# Editing a nanobody against a Nicotiana F-box protein

The target is the F-box/FBD/LRR-repeat protein At1g13570-like from Nicotiana, and the sequence used here may be one domain of it.

Target sequence: MSNDDYMGKYLDPWIIFVSKHGIQKLTIHLPDSREYELPYGILTCSSLTHLEVFASAVFKPSDCVKFPNLVSLELEDTQIEFAPKLENLTIDDIDIENLNPIVTSIKHLSLDGSSLKTLAELFHVPADRLVLPQNLQTLKICDLKISVEQFPCALILLRGSSNLYELDLSVAVQVEESDIRELSSYLSKAESHVNEALSMIQKMRVKEFKGSRAEMYLIKLLLAHSPKLEKMIVEQFKNFNSGECIEHLKELISFPRASTKAVIKYL

The binder is a nanobody (VHH) of 117 residues, which starts as: EVQLVESGGGLVQPGGSLTLSCAASGFTFRFYLMAWYRQAPGKKRELVAYIGVGGSANYMKSVKGRFTISRDNAKNSVYLQMNSLRAEDTAVYYCAADNYLMREEYWGQGTLVTVSS

The two are predicted to dock like this:
Amino acid sequence: MSNDDYMGKYLDPWIIFVSKHGIQKLTIHLPDSREYELPYGILTCSSLTHLEVFASAVFKPSDCVKFPNLVSLELEDTQIEFAPKLENLTIDDIDIENLNPIVTSIKHLSLDGSSLKTLAELFHVPADRLVLPQNLQTLKICDLKISVEQFPCALILLRGSSNLYELDLSVAVQVEESDIRELSSYLSKAESHVNEALSMIQKMRVKEFKGSRAEMYLIKLLLAHSPKLEKMIVEQFKNFNSGECIEHLKELISFPRASTKAVIKYL
Amino acid sequence: EVQLVESGGGLVQPGGSLTLSCAASGFTFRFYLMAWYRQAPGKKRELVAYIGVGGSANYMKSVKGRFTISRDNAKNSVYLQMNSLRAEDTAVYYCAADNYLMREEYWGQGTLVTVSS
């Protein structure tokens, strides 16, 4: 089911059908020119352990969303849209139990920077109602903006996870120098919180590395605040020439490291 | 210095309306969840409504449909529109700001709302 004729008429009934027949793994790959709203039936599929959405899809959580067995959730180019009723939910309707299956069972999360901000807002409630992702083991973020709007959201997710050992990132193409300066100023007042969020991470990968100042700032920050880091993998966007590779490596190896055992691999 | 200054409280008849305002200074407003709490005499302070950094609004059950929280990041302000007021809404209303990453919580001094005939 890979063309537009099937999206509204056939995909929903098919997803609803398979969700009622004990499906554990569901991957949705749709053309990116169309918005697709996930059918409500998938939101109540209790057998689901893996959900991947690679589509311009709309995911509208309801007050009855329950994924008790969900272990892996991957979202790419997916809007998490809160319907108008979410703007008017009572505090009593934001039930920790509705978030518990997502928070307590997810081990592997993959999303882009825009989805990250929306999802992290679900975890940011008044302190007496705080909900954190506690079982997360790997976090992958594509197109992360090095800005105060997105990067602190990643730190919030990381803070809740004592089991997180792997962080994979790629940095958004458009990053303003003023955004980096504002983030740096913000985080300088929060150094102990950055340390706490990065305290357990053992492996980091920076994908699609372009040699940008934003990427260098990110890598410098991660190396300086990750005391248990064993490996930092920097994967080139393209095959850079030898001169460019040498200049990138010279800068990368000059960065201070909180971990004495950290090894940088430039690939 | 951090300041949260509430205004707009007063005396109103049952069924009436009030708009509370809270002006913030001394911190980067757009990074904070903003909330309204209230405390009636002899009772514990309770969360009334909050609005997240991204603008998602949330309400306690007894005020849903009657109260609306909103924020204006350009004016560093949060508002509480209160309609169809009832006697049980009588309380001191407090503005609060919360940033989980920074573990920072700031409070205003409160504004009194009295709903009485």

All structures and binding outcomes here are computed predictions, not measurements. Residues are numbered sequentially along each chain, not by an antibody scheme.

The site is mostly helical. It includes the target's nonpolar Pro152, Leu155 and Ile156, the rings of His124, Tyr186 and His193, the basic Arg159, and several glutamates. Each step edits the incumbent, meaning the best design so far, and is compared with it.

Step 1. N99V replaces the binder's Asn99, a CDR3 residue that hydrogen bonds to target Tyr186. The predicted interaction with the target suffers, and the starting design remains the incumbent. The variant cannot be placed reliably on the target, so its contacts are unknown. Valine has no polar side-chain group, which makes loss of the hydrogen bond a likely cause.

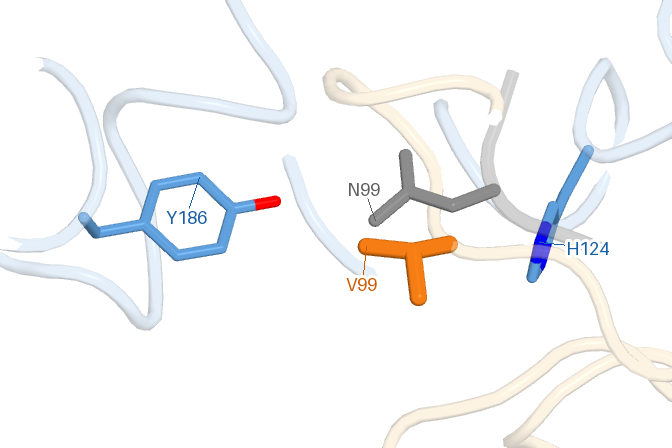
N99V beside target His124 and Tyr186, with the old side chain in gray, the new one in orange and target residues in blue. Each close-up shows one of several predicted models, with close polar atoms joined by dashes; a bond that most other predictions lack is treated as absent in the text.

Step 2. L33N/N58G/L101E edits all three CDRs. Binder Leu33 in CDR1 rests against target His124, Val125 and Pro126, while Asn58 in CDR2 only grazes the surface. Leu101 in CDR3 packs against target Pro152, Leu155 and Tyr186, and its backbone hydrogen bonds to Arg159 and His193. Association is predicted to be disfavored relative to the incumbent, so the edits are dropped. No dependable pose emerges. Making two packing leucines polar plausibly costs nonpolar contact, though no one edit can be blamed.

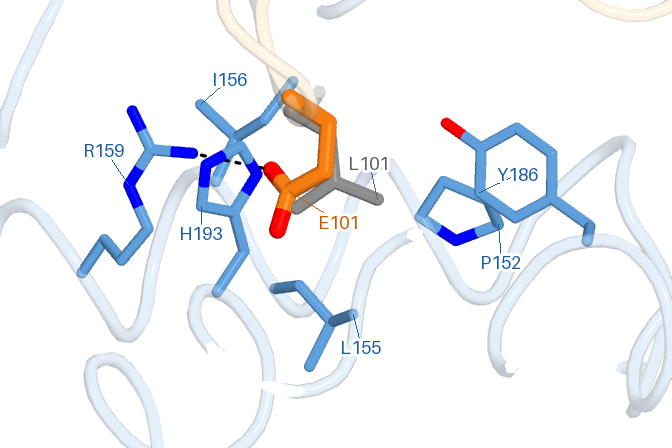
L101E among target Pro152, Leu155, Ile156, Arg159, Tyr186 and His193.

Step 3. V53R/D98Y/N99Y introduces three larger side chains. The backbone of binder Val53 in CDR2 hydrogen bonds to target Glu121. In CDR3, Asp98 brushes the target from His124 to Ala127, and Asn99 bonds to target Tyr186. The prediction is a worse binder, and the incumbent stays. The new geometry is uncertain. Losing Asn99 may be enough, as step 1 suggests, so little can be learned about the other two edits.

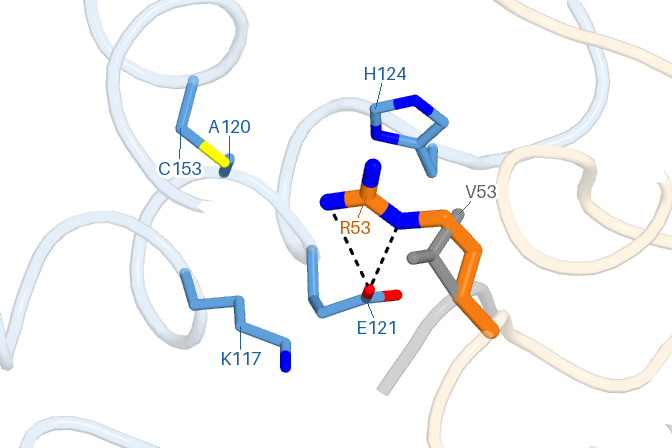
V53R near target Lys117, Ala120, Glu121 and His124.

Step 4. A57Y/L101Y replaces binder Ala57, a CDR2 residue that skims the target from Leu86 to Leu89, and binder Leu101, which lies on the target patch around Leu155. Together the edits destabilize the modelled complex, and neither is kept. Without a trustworthy pose, the cause is open: bulk at position 57 could interfere, or the tyrosine at 101 could suit its largely nonpolar surroundings poorly.

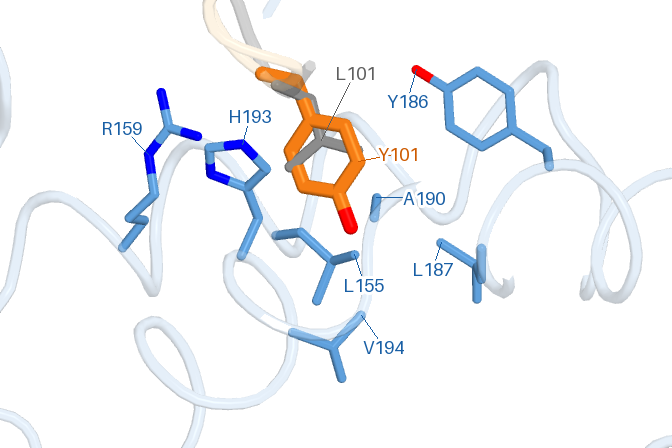
L101Y with target Leu155, Arg159, Tyr186, Leu187 and His193.

Step 5. G54N/L101Q changes binder Gly54 in CDR2, whose backbone bonds to target Glu121, along with the same packing leucine in CDR3. Compared with the incumbent, predicted binding is judged worse, and the variant is set aside. It has no well-defined position on the target. An amide is probably a poor partner for target Pro152 and Leu155, although replacing glycine could also restrict the CDR2 backbone.

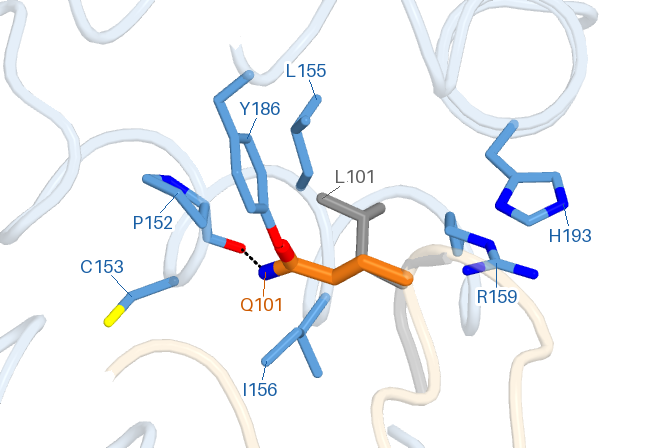
L101Q with target Pro152, Leu155, Ile156, Arg159 and Tyr186.

Step 6. G52N/L101F/M102L alters binder Gly52 in CDR2, which hardly reaches target Glu121, and two CDR3 neighbors. Of these, Leu101 contacts target Pro152, Leu155 and Tyr186, while Met102 lies against target Lys189 and Ala190. The variant shows greatly improved predicted binding and becomes the incumbent, carrying all three edits forward. Binder Phe101 keeps the leucine's packing partners and backbone bonds, and also packs against target Ile156, Leu187, His193 and Val194. Binder Leu102 meets target Tyr186 and Ala190, and binder Asn52 meets target His124, while the bond from binder Gly54 to target Glu121 is lost. A larger nonpolar ring probably fills the space between the target helices better, but the gain belongs to the three edits together.

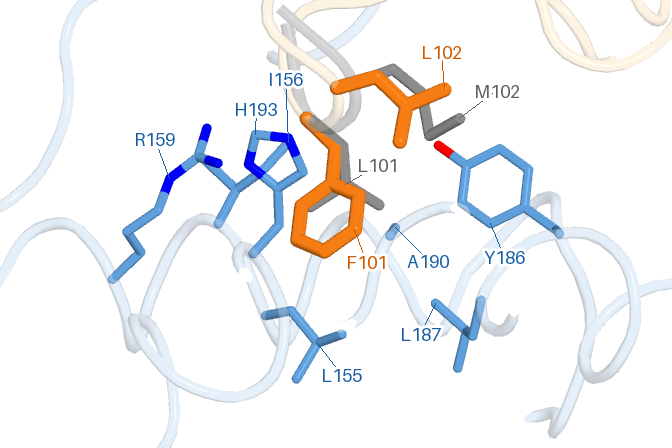
L101F/M102L with target Leu155, Ile156, Arg159, Tyr186, Leu187, Ala190 and His193.

Step 7. R30Q/F31Y/R103M removes two positive charges and adds a hydroxyl. In CDR1, Arg30 forms salt bridges with target Glu149 and Glu182, and Phe31 contacts target Val148, Glu182 and Tyr186. In CDR3, Arg103 pairs with target Glu196 and lies against target His193 and the like-charged Arg159. The computed interaction suffers, so the incumbent is retained. Binder Tyr31 gains a hydrogen bond to target Glu182, but Gln30 scarcely reaches that residue. Binder Met103 keeps the arginine's packing, while Phe101 loses contact with target His193 and Val194. The missing salt bridges probably outweigh the new bond.

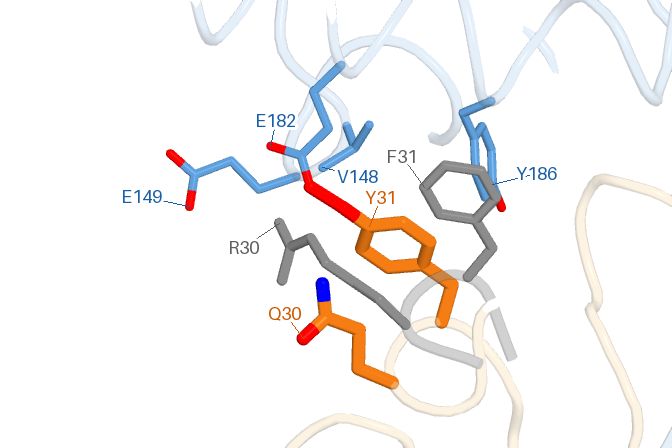
R30Q/F31Y beside target Val148, Glu149, Glu182 and Tyr186.

Step 8. V53N/Y59K/R103Q combines two CDR2 edits with replacement of the arginine that pairs with target Glu196. In the incumbent, binder Val53 makes only glancing contact and Tyr59 makes none consistently. Modelled association is disfavored, and the edits are discarded. Neither Asn53 nor Lys59 of the binder engages the target steadily, and Gln103 retains only the packing against target His193. Since the CDR2 positions had little contact to lose, the missing salt bridge is the likeliest explanation.

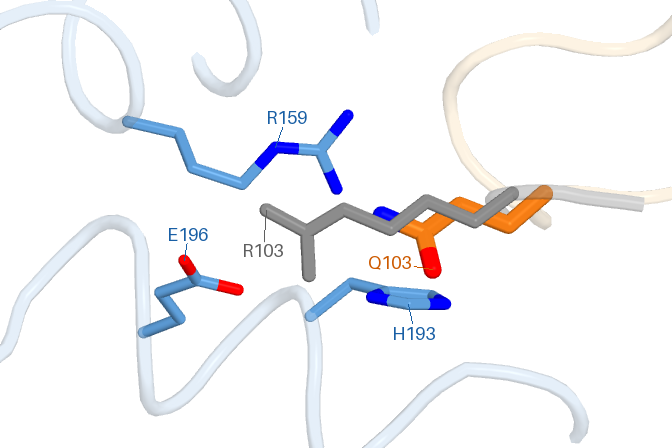
R103Q beside target Arg159, His193 and Glu196.

Step 9. R103Y changes only that binder arginine, with its salt bridge to target Glu196 and its packing against Arg159 and His193. The result is a far worse binder by prediction, and Arg103 stays. No reliable pose shows where the ring goes, so poor fit may contribute. Still, methionine, glutamine and tyrosine all lack the charge, and all appear in losing variants. Pairing with target Glu196 seems worth any repulsion from Arg159.

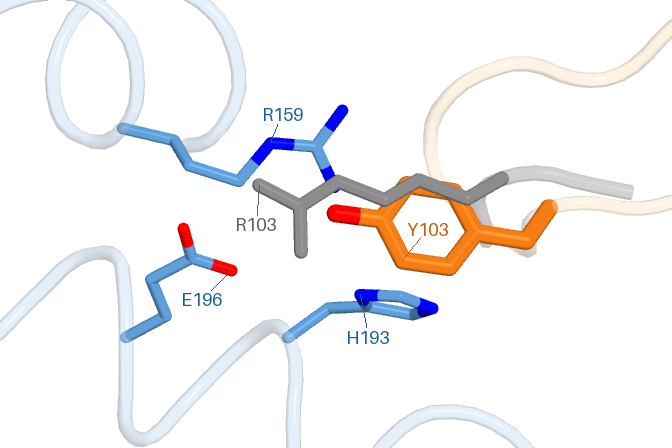
R103Y beside target Arg159, His193 and Glu196.

Step 10. L33Y/N99I replaces binder Leu33, which sits against target His124 and Val125, and binder Asn99, the hydrogen-bond partner of target Tyr186. The pair strongly destabilizes the predicted complex and is not kept. The new contacts cannot be assigned with confidence. Isoleucine, like valine in step 1, cannot supply the hydrogen bond, and tyrosine may be too bulky at position 33.

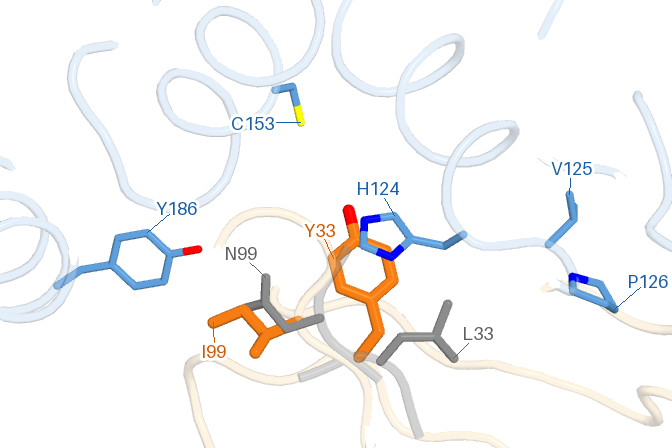
L33Y/N99I with target His124, Val125, Pro126, Cys153 and Tyr186.

Step 11. A57T puts a small polar side chain in place of binder Ala57, which has no persistent target contact in the incumbent. Predicted binding is judged about equivalent, and alanine is retained. The threonine makes no lasting contact either, which probably explains why this modest change matters so little.

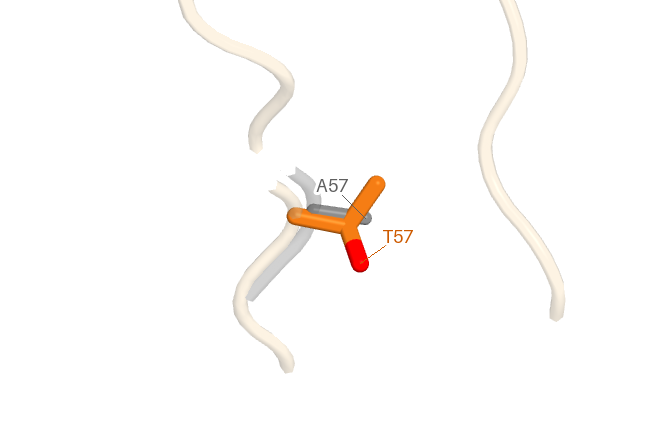
A57T, with the old binder overlaid on the new pose and no target residue near enough to draw.

Step 12. Y100N shortens binder Tyr100 in CDR3, which packs against target Ala127, Leu130, Leu132 and Ile156 and bonds through its backbone to Arg159. The variant shows improved binding in the model and becomes the incumbent. Binder Asn100 keeps the bond to target Arg159 and the contact with Leu130, and adds a hydrogen bond to the backbone of Val125. Nearby, binder Asp98 gains a bond to the backbone of target Ala127. The smaller amide may let CDR3 settle against this stretch of backbone, repaying the lost packing.

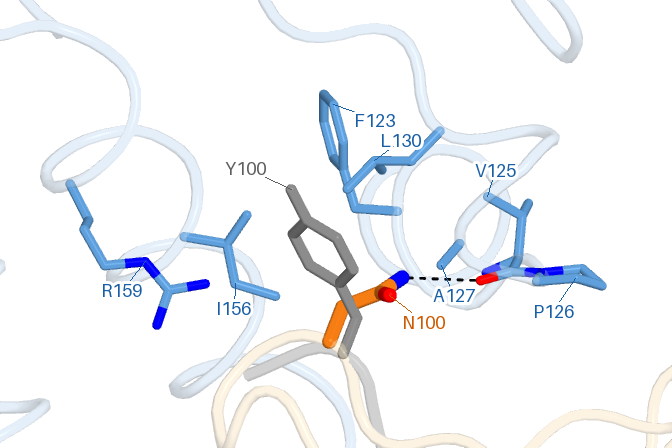
Y100N with target Val125, Ala127, Leu130, Ile156 and Arg159.

Step 13. Y50M/V53H edits CDR2, where binder Tyr50 lies on target Val125 and Pro126, and binder Val53 now contacts target His124 and Glu149. The interaction is predicted to suffer, leaving the incumbent in place. Binder Met50 only brushes target His124, and His53 finds no steady partner. Binder Leu33 also loses target Val125 and Pro126, and framework Leu47 loses target Arg129. The original pair may therefore help seat this whole face of the nanobody.

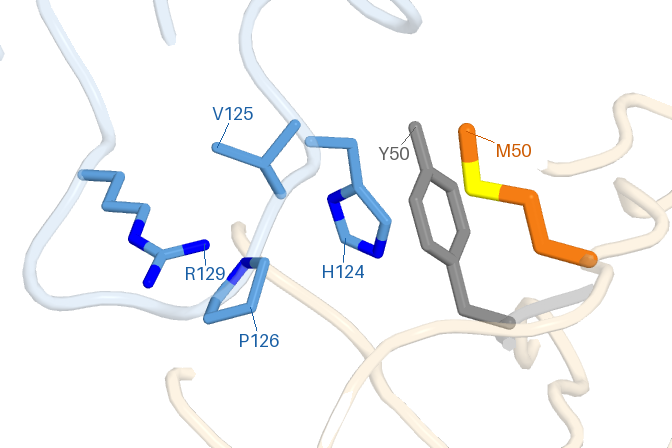
Y50M near target His124, Val125, Pro126 and Arg129.

Step 14. T28Y/F31V enlarges one CDR1 residue and shrinks another. Binder Thr28 hydrogen bonds to target Lys189, and Phe31 rests against target Val148, Glu182 and Tyr186. Predicted association is favored over the incumbent, so both edits are carried forward. Binder Tyr28 now bonds to target Glu182, while Val31 preserves the packing with target Val148 and Tyr186. The longer reach at 28 may complement the smaller residue at 31, but neither is tested alone. The bond from binder Asp98 to target Ala127 also disappears, so the contacts explain the gain only in part.

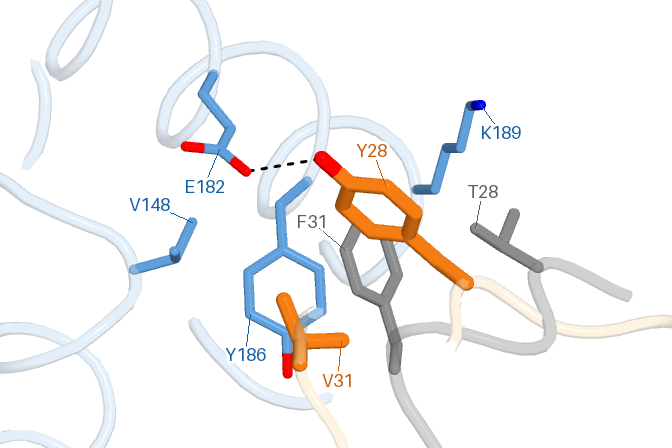
T28Y/F31V beside target Val148, Glu182, Tyr186 and Lys189.

Step 15. Y50A/F101Y trims binder Tyr50, now against target Ile91 and Val125, and adds a hydroxyl to binder Phe101. That ring sits among target Pro152, Leu155, Ile156, Tyr186, Leu187 and His193. Computed binding is judged far worse, and the incumbent holds. Binder Ala50 has no consistent contact, whereas Tyr101 keeps the packing and even hydrogen bonds to the backbone of target Ala190. The contacts seem to point to position 50, but they do not reveal the cost of stripping water from a hydroxyl.

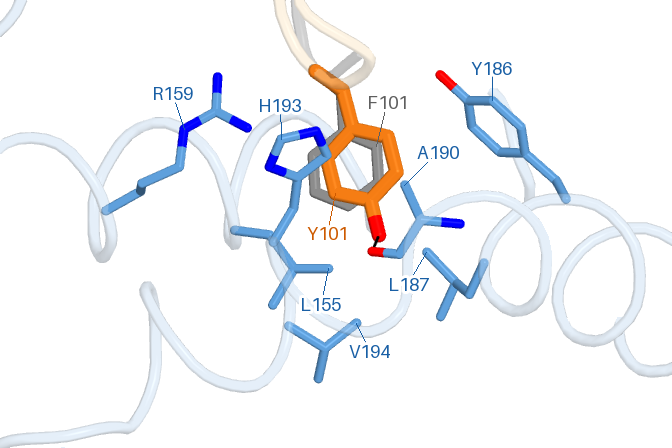
F101Y with target Leu155, Arg159, Tyr186, Leu187, Ala190 and His193.

Step 16. F101Y alone adds the hydroxyl to the same closely packed ring, leaving binder Tyr50 intact. It greatly destabilizes the modelled complex, and Phe101 is kept. Here the tyrosine shifts to hydrogen bond with target His124 and pack against Pro152, Cys153 and Ile156, giving up Leu155, Tyr186, Leu187, His193 and the backbone bond to Arg159. Tyrosine fares badly in both arrangements, which suggests that this pocket tolerates the hydroxyl poorly. The loss in step 15 therefore cannot simply be assigned to Y50A.

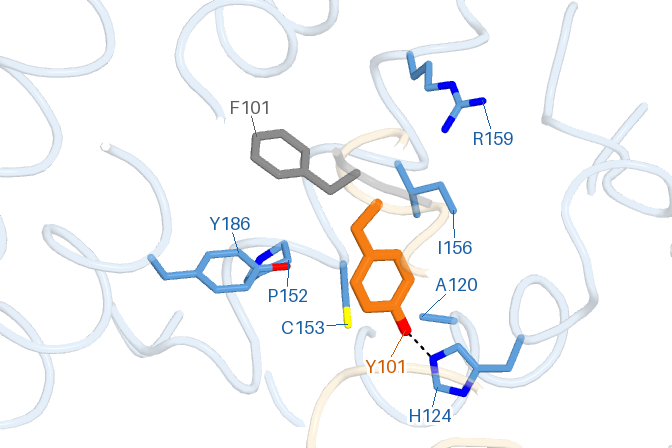
F101Y with target His124, Pro152, Cys153, Ile156, Arg159 and Tyr186.

The best design overall comes from step 14 and carries T28Y/F31V/G52N/Y100N/L101F/M102L. It is predicted to bind far better than the start, with moderate confidence in its modelled interface.

Final sequence: EVQLVESGGGLVQPGGSLTLSCAASGFYFRVYLMAWYRQAPGKKRELVAYINVGGSANYMKSVKGRFTISRDNAKNSVYLQMNSLRAEDTAVYYCAADNNFLREEYWGQGTLVTVSS

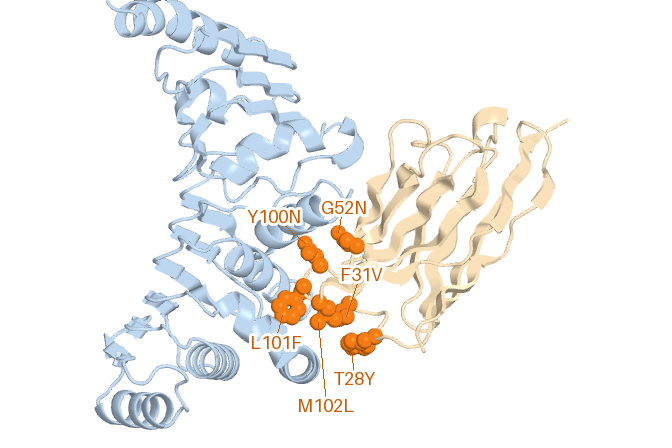
The final complex, with the target in pale blue, the binder in pale orange and side chains that differ from the start as orange spheres.

The predictions favor an interface centered on CDR3. At binder position 101 they favor phenylalanine, a nonpolar ring in the pocket lined by target Pro152, Leu155, Ile156, Tyr186 and Leu187. Around it they favor asparagine at 99 to bond with target Tyr186, asparagine over tyrosine at 100, and arginine at 103 to pair with target Glu196. The loop's backbone bonds to target Arg159 and His193, and binder Leu102 adds packing.

Support for the other loops comes mainly from combined edits and is less certain. The favored CDR1 offers Arg30 to target Glu149 and Glu182, a Tyr28 hydrogen bond to target Glu182, and nonpolar side chains at 31 and 33. The favored CDR2 sets Tyr50 against target Ile91 and Val125 and bonds Asn52 to target Glu121. The predictions argue against polar groups at binder position 101, even a single hydroxyl, against hydrophobic replacements at 99, and against removing the positive charge at 103.